The target is a MoaD/ThiS family protein from a Gammaproteobacteria bacterium. Its site is an acidic strand and loop with exposed hydrophobic side chains, approached by a helical minibinder of 82 residues. All structures and binding effects here are computed, not measured, and may be mistaken.

Target sequence: MARVFIPDHLASVTDNVREVEVMASTFRELVQKLDERFPGAAEAIMGKVAVAIDGDIIHDPFLDPLEADSEVHFLHRIEGG

Starting binder: SRERRFLNRLQAIGDRYLAGSPELRELFQSFRARARDALAMLSGEALRAKILKTFELFFRDQPSLSPAVLAAMRRDIDALFN

Backbone model:
């Protein structure tokens, strides 16, 4: 189960749930399962937020693999200009 | 640039082995994006190790990809560092 950590700016989408466990083998699957549990999560996340997967900061996550005990932190994307 | 040349050679490997699978080609593009990130942050043996491990993580559980093809792709990726 990947451990998913939800930051303040996404907390309203998850009803203030800040940590969830998700069975997923890729980032895309993780977001799909989050959206099943929290309608609107995929729209808020895909293509809009960076992520830290096991400490690696990724600005364009898509089919990135997850391990059984991966830790996934959604980050705030800051747009310039 | 050396980065552009590396990424073009990496793309050619994906094209050679995955031409018949749009799904695996899409997966390869995600891998290639992580290889670009690694090139920006690492060099030498650390870079080589990161790219090879990343390739293995992306492609370890693909039933449509034979172990022989997987090994050949890994060998060709490794050869980019020679």
């Amino acid at each position: 189960m990947a451990r998913v950590f939800i930051p303040d700016h996404l907390a309203s989408v998850t009803d203030n749930v800040r940590e969830v466990e998700v069975m997923a083998s890729t980032f895309r699957e993780l977001v799909q399962k989050l959206d099943e549990r929290f309608p609107g999560a995929a729209e808020a996340i895909m293509g809009k937020v960076a992520v830290a997967i096991d400490g690696d900061i990724i600005h364009d996550p898509f089919l990135d693999p997850l391990e059984a005990d991966s830790e996934v932190h959604f980050l705030h994307r800051i747009e310039g200009g | 640039s050396r980065e552009r040349r590396f990424l073009n050679r990496l793309q050619a490997i994906g094209d050679r082995y995955l031409a018949g699978s749009p799904e695996l080609r899409e997966l390869f593009q995600s891998f290639r994006a992580r290889a670009r990130d690694a090139l920006a942050m690492l060099s030498g043996e650390a870079l080589r190790a990161k790219i090879l491990k990343t390739f293995e993580l992306f492609f370890r559980d693909q039933p449509s990809l034979s172990p022989a093809v997987l090994a050949a792709m890994r060998r060709d990726i490794d050869a980019l560092f020679n």

The target presents Asp56, Asp60, Asp64 and Glu67 among nonpolar Ile58, Phe62, Leu63 and Pro65. Each step modifies the template, the best design so far. Substitutions are always in the binder.

## Step 1

Binding affinity following E26A and K50D is predicted to be far lower. In the template, Glu26 on helix 2 rests against the target's Phe62 and Leu63, and Lys50 on helix 3 forms a salt bridge with its Asp56. The variant cannot be placed reliably. Alanine offers less surface and aspartate would repel Asp56, so either could be responsible.

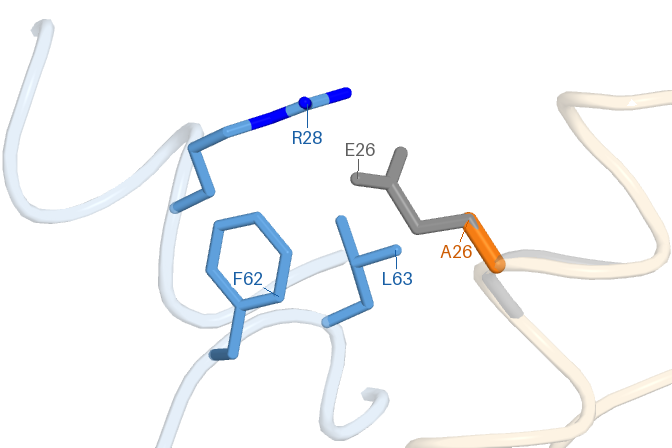
E26A overlaid on the template pose near Arg28, Phe62 and Leu63, with the old side chain gray, the new one orange and target residues blue. Throughout, dashed lines are the polar contacts of just the one model drawn; some don't hold up in repeat predictions, and the text doesn't count them.

## Step 2

With R34E and L57E, the modelled binder grips the target much worse. Arg34 on helix 2 lies against the target's Ile58 and Asp64 and pairs with Asp60 and Asp64, while Leu57 on helix 3 grazes Pro65 and Glu67. Both substitutions bring negative charge toward acidic groups, which may explain why no dependable complex emerges.

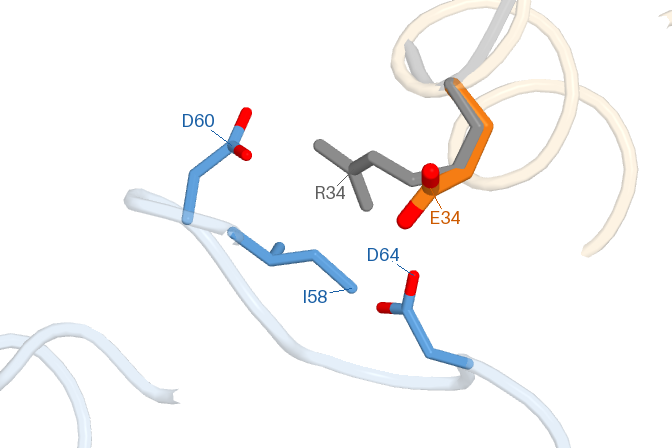
R34E overlaid on the template pose, with target Ile58, Asp60 and Asp64.

## Step 3

The R34E, L57F variant is severely impaired in predicted binding. Its position is unresolved even though binder residue 57 stays hydrophobic. Charge reversal beside the target's Asp60 and Asp64, shared with step 2, is the natural suspect, although phenylalanine may also fit poorly.

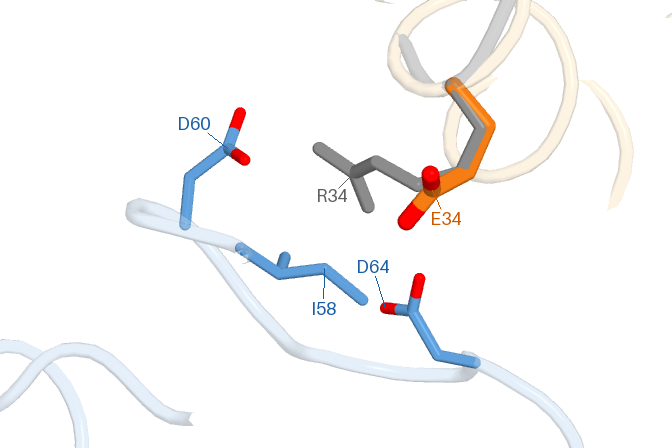
R34E overlaid on the template pose beside target Ile58, Asp60 and Asp64.

## Step 4

If the binder is given S30N and F58H, it will likely bind the target better. On helix 2, Asn30 keeps serine's contact with the target's Leu63 and adds a hydrogen bond to that residue's backbone. On helix 3, His58 retains phenylalanine's contact with the target's Pro65 but loses that with Asp64. The longer reach of the amide plausibly helps, but the effects are not separated. This variant becomes the template.

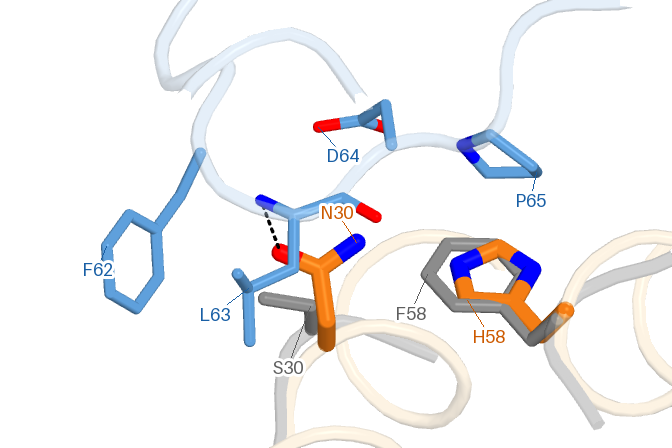
S30N and F58H with target Phe62, Leu63, Asp64 and Pro65.

## Step 5

Predicted binding after D37N and K50H is much weaker. Asp37 on helix 2 sits near the target's Asp60, so neutralizing it should ease repulsion. Histidine, however, is shorter than Lys50 and mostly uncharged, a poor partner for the target's Asp56. No reliable arrangement is found, and any benefit of D37N remains unknown.

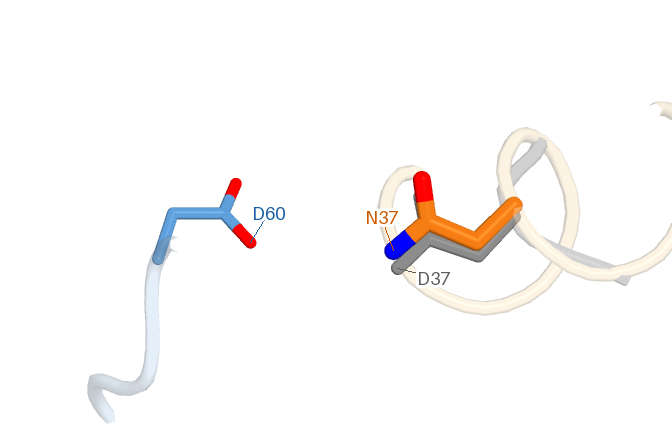
D37N overlaid on the template pose, with target Asp60.

## Step 6

Computed affinity following Y17R and D61R turns out higher. Binder position 17, on helix 1, has no persistent contact before or after. In the loop after helix 3, Asp61 also had none, whereas Arg61 brushes the target's Glu67. So slight a contact explains little, though added positive charge may suit the acidic site. Both substitutions are carried forward.

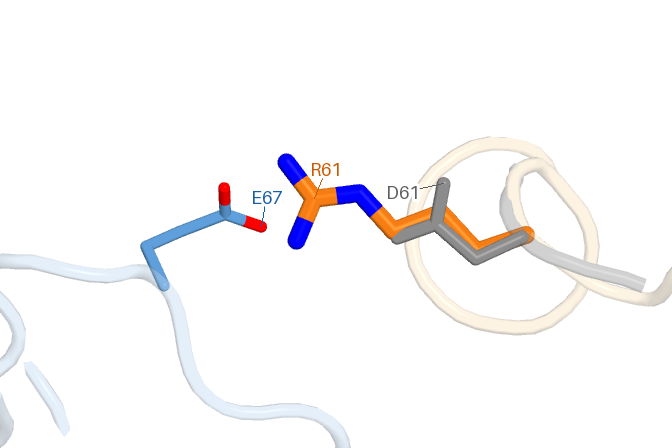
D61R with target Glu67.

## Step 7

With N30F and R60K, the binder is expected to grip the target far worse, and its placement becomes uncertain. In this template, Asn30 hydrogen-bonds to the target's Asp64 as well as the Leu63 backbone, which a phenyl ring cannot do. In the binder's loop, lysine keeps the charge that Arg60 uses to pair with the target's Glu67, making N30F the likelier cause.

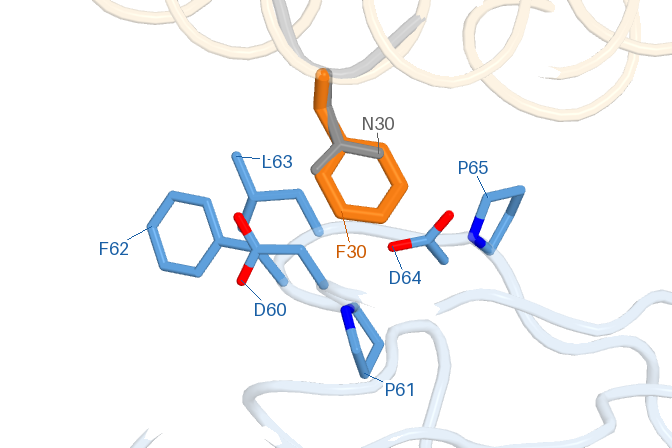
N30F overlaid on the template pose, with the target loop from Asp60 to Pro65.

## Step 8

For the K50M, L57V variant, modelled binding is badly impaired. Methionine approximates the shape of Lys50 but lacks the charge for the target's Asp56, while valine shortens a side chain that only skims Pro65 and Glu67. The missing charge could account for the lack of a credible complex, though valine also favors helices less than leucine.

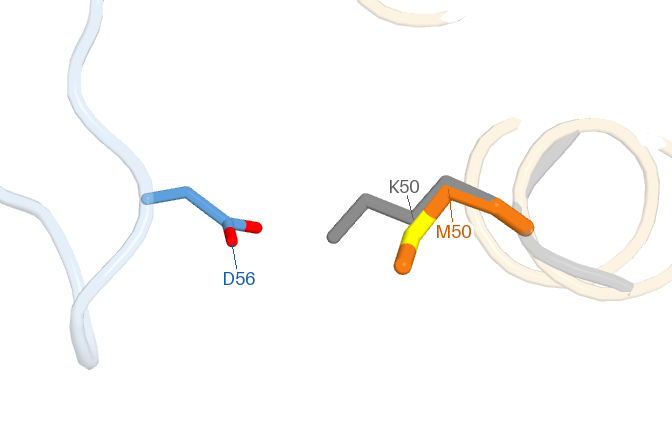
K50M overlaid on the template pose, with target Asp56.

## Step 9

Given L27K and K50E, the binder will likely bind far more poorly. Leu27 on helix 2 meets the target's Leu63, so lysine puts a charge into a hydrophobic contact. Glutamate replaces the attraction between Lys50 and the target's Asp56 with probable repulsion. The prediction settles on no clear orientation.

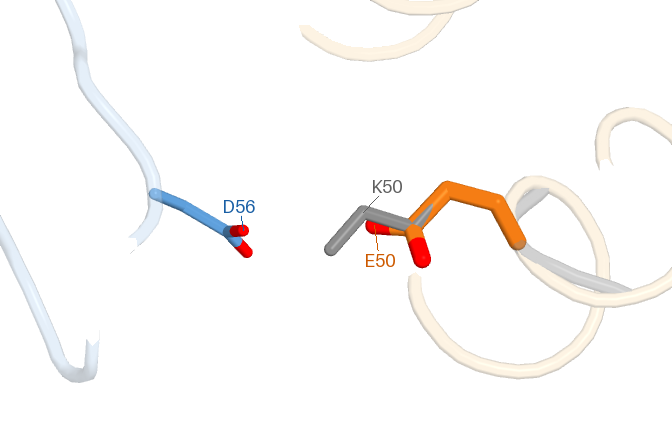
K50E overlaid on the template pose, with target Asp56.

## Step 10

Binding after L27V and R34W is computed to be much weaker, with no trustworthy docking. Valine may fall short of the target's Leu63, which Leu27 reaches. Tryptophan could in principle cover the target's Ile58, but it is bulky and cannot reproduce the salt bridge from Arg34 to Asp64.

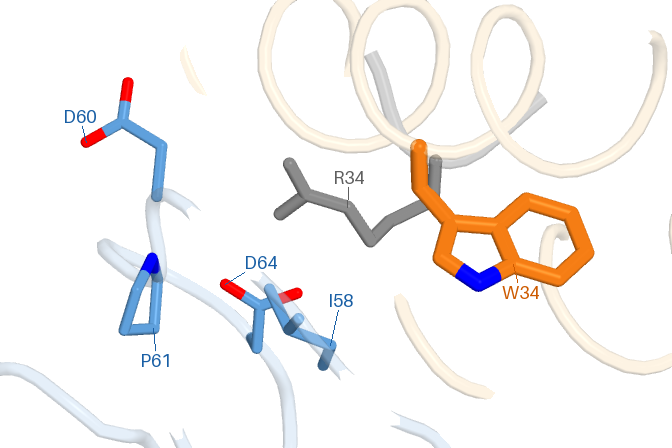
R34W overlaid on the template pose, with target Ile58, Asp60, Pro61 and Asp64.

## Step 11

Affinity following N8D and R60H is predicted to be higher. Binder position 8, on helix 1, has no lasting target contact in either form. His60 exchanges arginine's salt bridge with the target's Glu67 for a hydrogen bond, and the binder's Leu57 now settles against that glutamate. A closer local fit may outweigh the lost charge, although N8D could contribute indirectly. The pair enters the template.

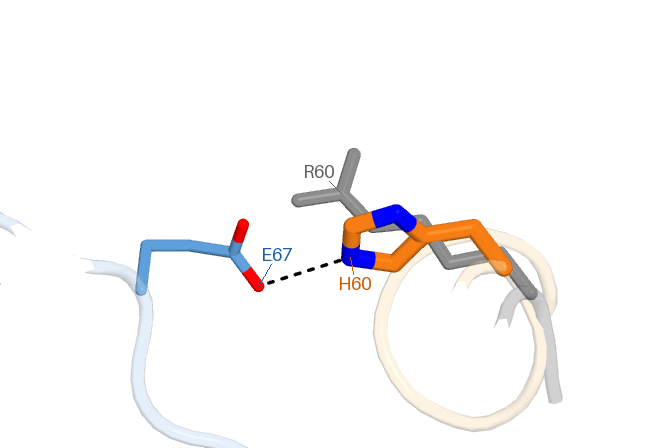
R60H with target Glu67.

## Step 12

With E26Q and R34Y, the predicted grip is far worse. Glutamine is close in shape to Glu26, which leans on the target's Leu63. Tyrosine is the more drastic change, removing the charge with which Arg34 engages Asp60 and Asp64. That loss may be why the binding geometry cannot be established.

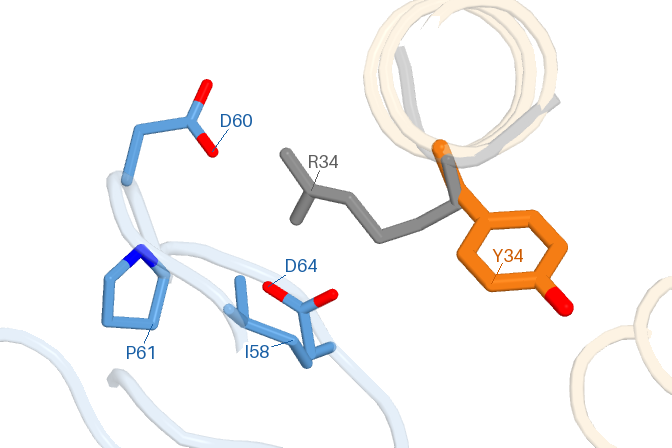
R34Y overlaid on the template pose, with target Ile58, Asp60, Pro61 and Asp64.

## Step 13

The N30S, H58F variant, which reverses step 4, is greatly impaired in computed binding. Ser30 still touches the target's Leu63 but lacks asparagine's hydrogen bonds to that backbone and to Asp64. The binder's Phe58 adds contact with Asp64 to that with Pro65, and its Glu26 regains Phe62, yet its Leu57 and His60 both lose Glu67. The polar bonds appear to be worth more here than the extra surface contact.

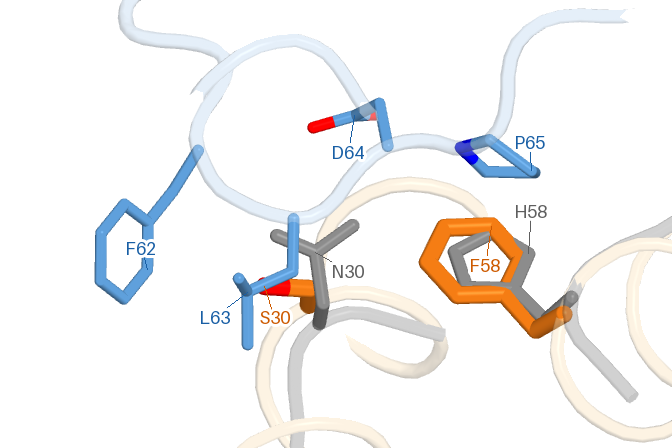
N30S and H58F with target Phe62, Leu63, Asp64 and Pro65.

## Step 14

If given E26I and R34P, the binder is expected to bind much worse. Isoleucine might suit the target's Leu63, which Glu26 touches. Proline, though, forfeits the salt bridges from Arg34 to Asp60 and Asp64 and probably distorts helix 2. No convincing complex is obtained.

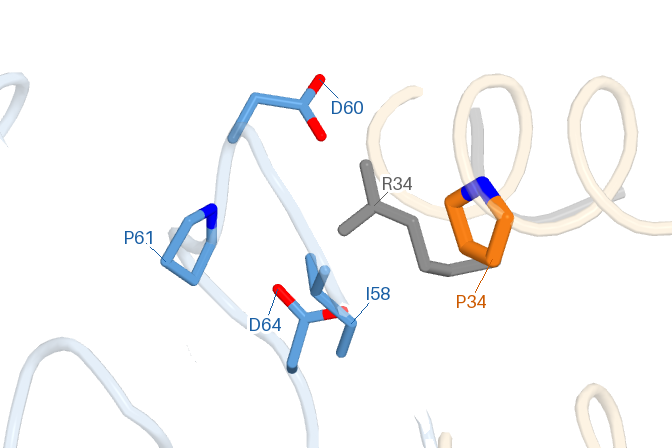
R34P overlaid on the template pose, with target Ile58, Asp60, Pro61 and Asp64.

## Step 15

Modelled binding after K50Y and L57H is far weaker. Tyrosine cannot replace the ionic pairing of Lys50 with the target's Asp56, and histidine puts a polar ring where Leu57 lies against Glu67. Disturbing both helix 3 contacts may be what leaves the binder without a defined position.

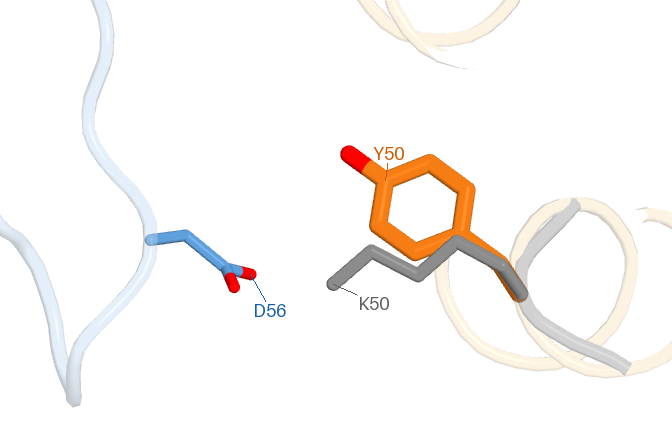
K50Y overlaid on the template pose, with target Asp56.

## Step 16

Predicted affinity following N30M and L57Y turns out much lower. Methionine cannot donate the hydrogen bonds that Asn30 makes to the target's Leu63 backbone and Asp64, and tyrosine may crowd Glu67 where leucine fits. With the complex unresolved, their contributions cannot be distinguished.

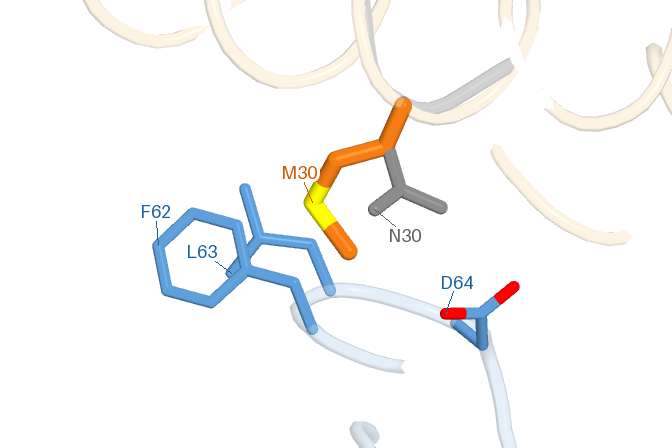
N30M overlaid on the template pose, with target Phe62, Leu63 and Asp64.

## Step 17

With E26D and L57I, the modelled binder grips the target worse. The shorter Asp26 only grazes the target's Leu63, where glutamate made fuller contact. Ile57 meets the target's Pro65 instead of Glu67, and the binder's His60 loses its hydrogen bond to Glu67. Length and branching seem to matter even when the chemistry is conserved.

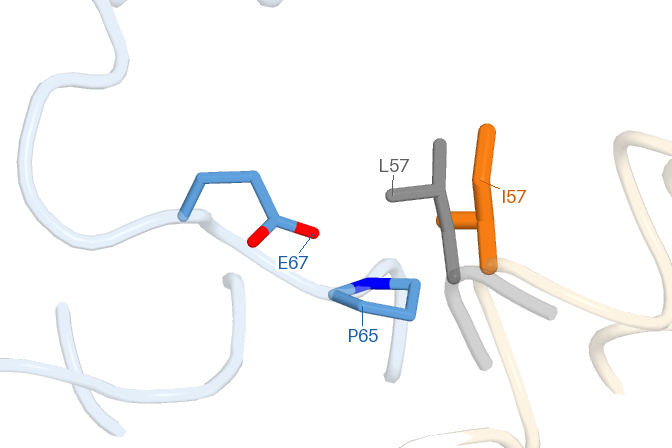
L57I with target Pro65 and Glu67.

## Step 18

The E26P, R61E variant is heavily impaired in predicted binding and has no reliable orientation. Proline may disturb helix 2 where Glu26 meets the target's Leu63. In this template, Arg61 forms a salt bridge with the target's Glu67, which glutamate would repel instead.

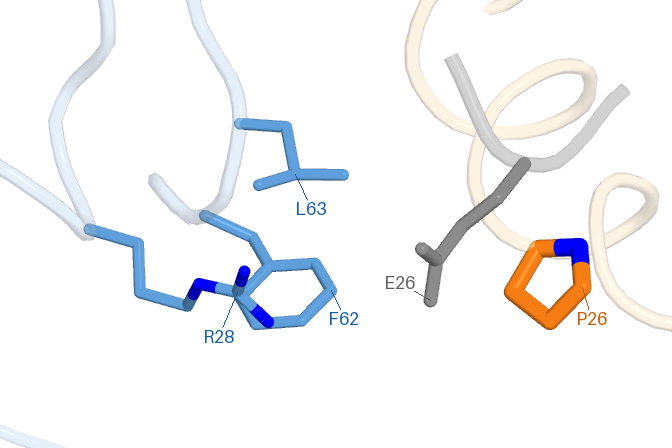
E26P overlaid on the template pose, with target Arg28, Phe62 and Leu63.

## Step 19

Given N30Y and R34V, the binder will likely bind far less well. Tyrosine is probably too large to mimic the hydrogen bonds from Asn30 to the target's Leu63 and Asp64, and valine lacks the reach and charge that Arg34 offers Asp60 and Asp64. The variant cannot be positioned with any certainty.

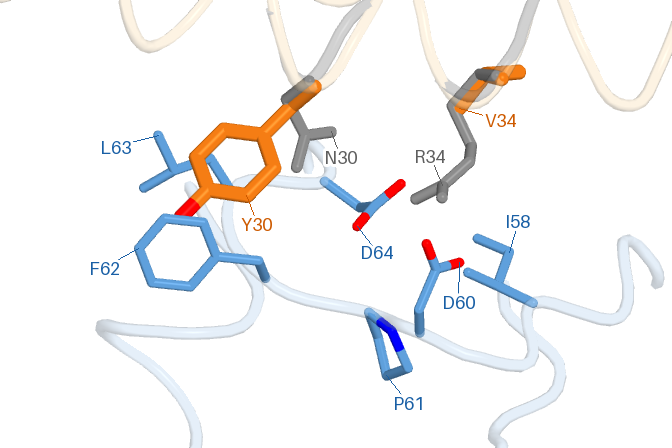
N30Y and R34V overlaid on the template pose, with target Ile58 and Asp60 to Asp64.

## The resulting design

The best design is the template from step 11, carrying N8D, Y17R, S30N, F58H, R60H and D61R. It is predicted to bind far better than the starting binder, with a confidently modelled interface.

Final binder: SRERRFLDRLQAIGDRRLAGSPELRELFQNFRARARDALAMLSGEALRAKILKTFELHFHRQPSLSPAVLAAMRRDIDALFN

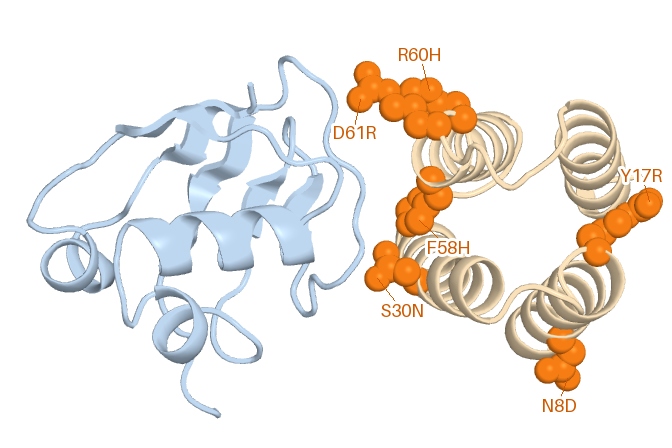
The final complex, with the target pale blue, the binder pale orange and side chains that differ from the start as orange spheres.

The predictions favor long, positive side chains facing the target's acids: binder Arg34 at Asp60 and Asp64, Lys50 at Asp56, and Arg61 at Glu67. They also favor compact hydrogen-bonding groups, with Asn30 at the Leu63 backbone and Asp64, and His60 at Glu67. The binder's Glu26, Leu57 and His58 supply close contact with Leu63, Glu67 and Pro65, respectively.

Because every substitution was tested in a pair, individual roles remain inferences. On that basis, the predictions argue against neutral or acidic residues at binder positions 34 and 50, an acid at 61, hydrophobic or aromatic residues at 30, replacing Leu27 or Leu57, shortening Glu26, and placing proline in helix 2.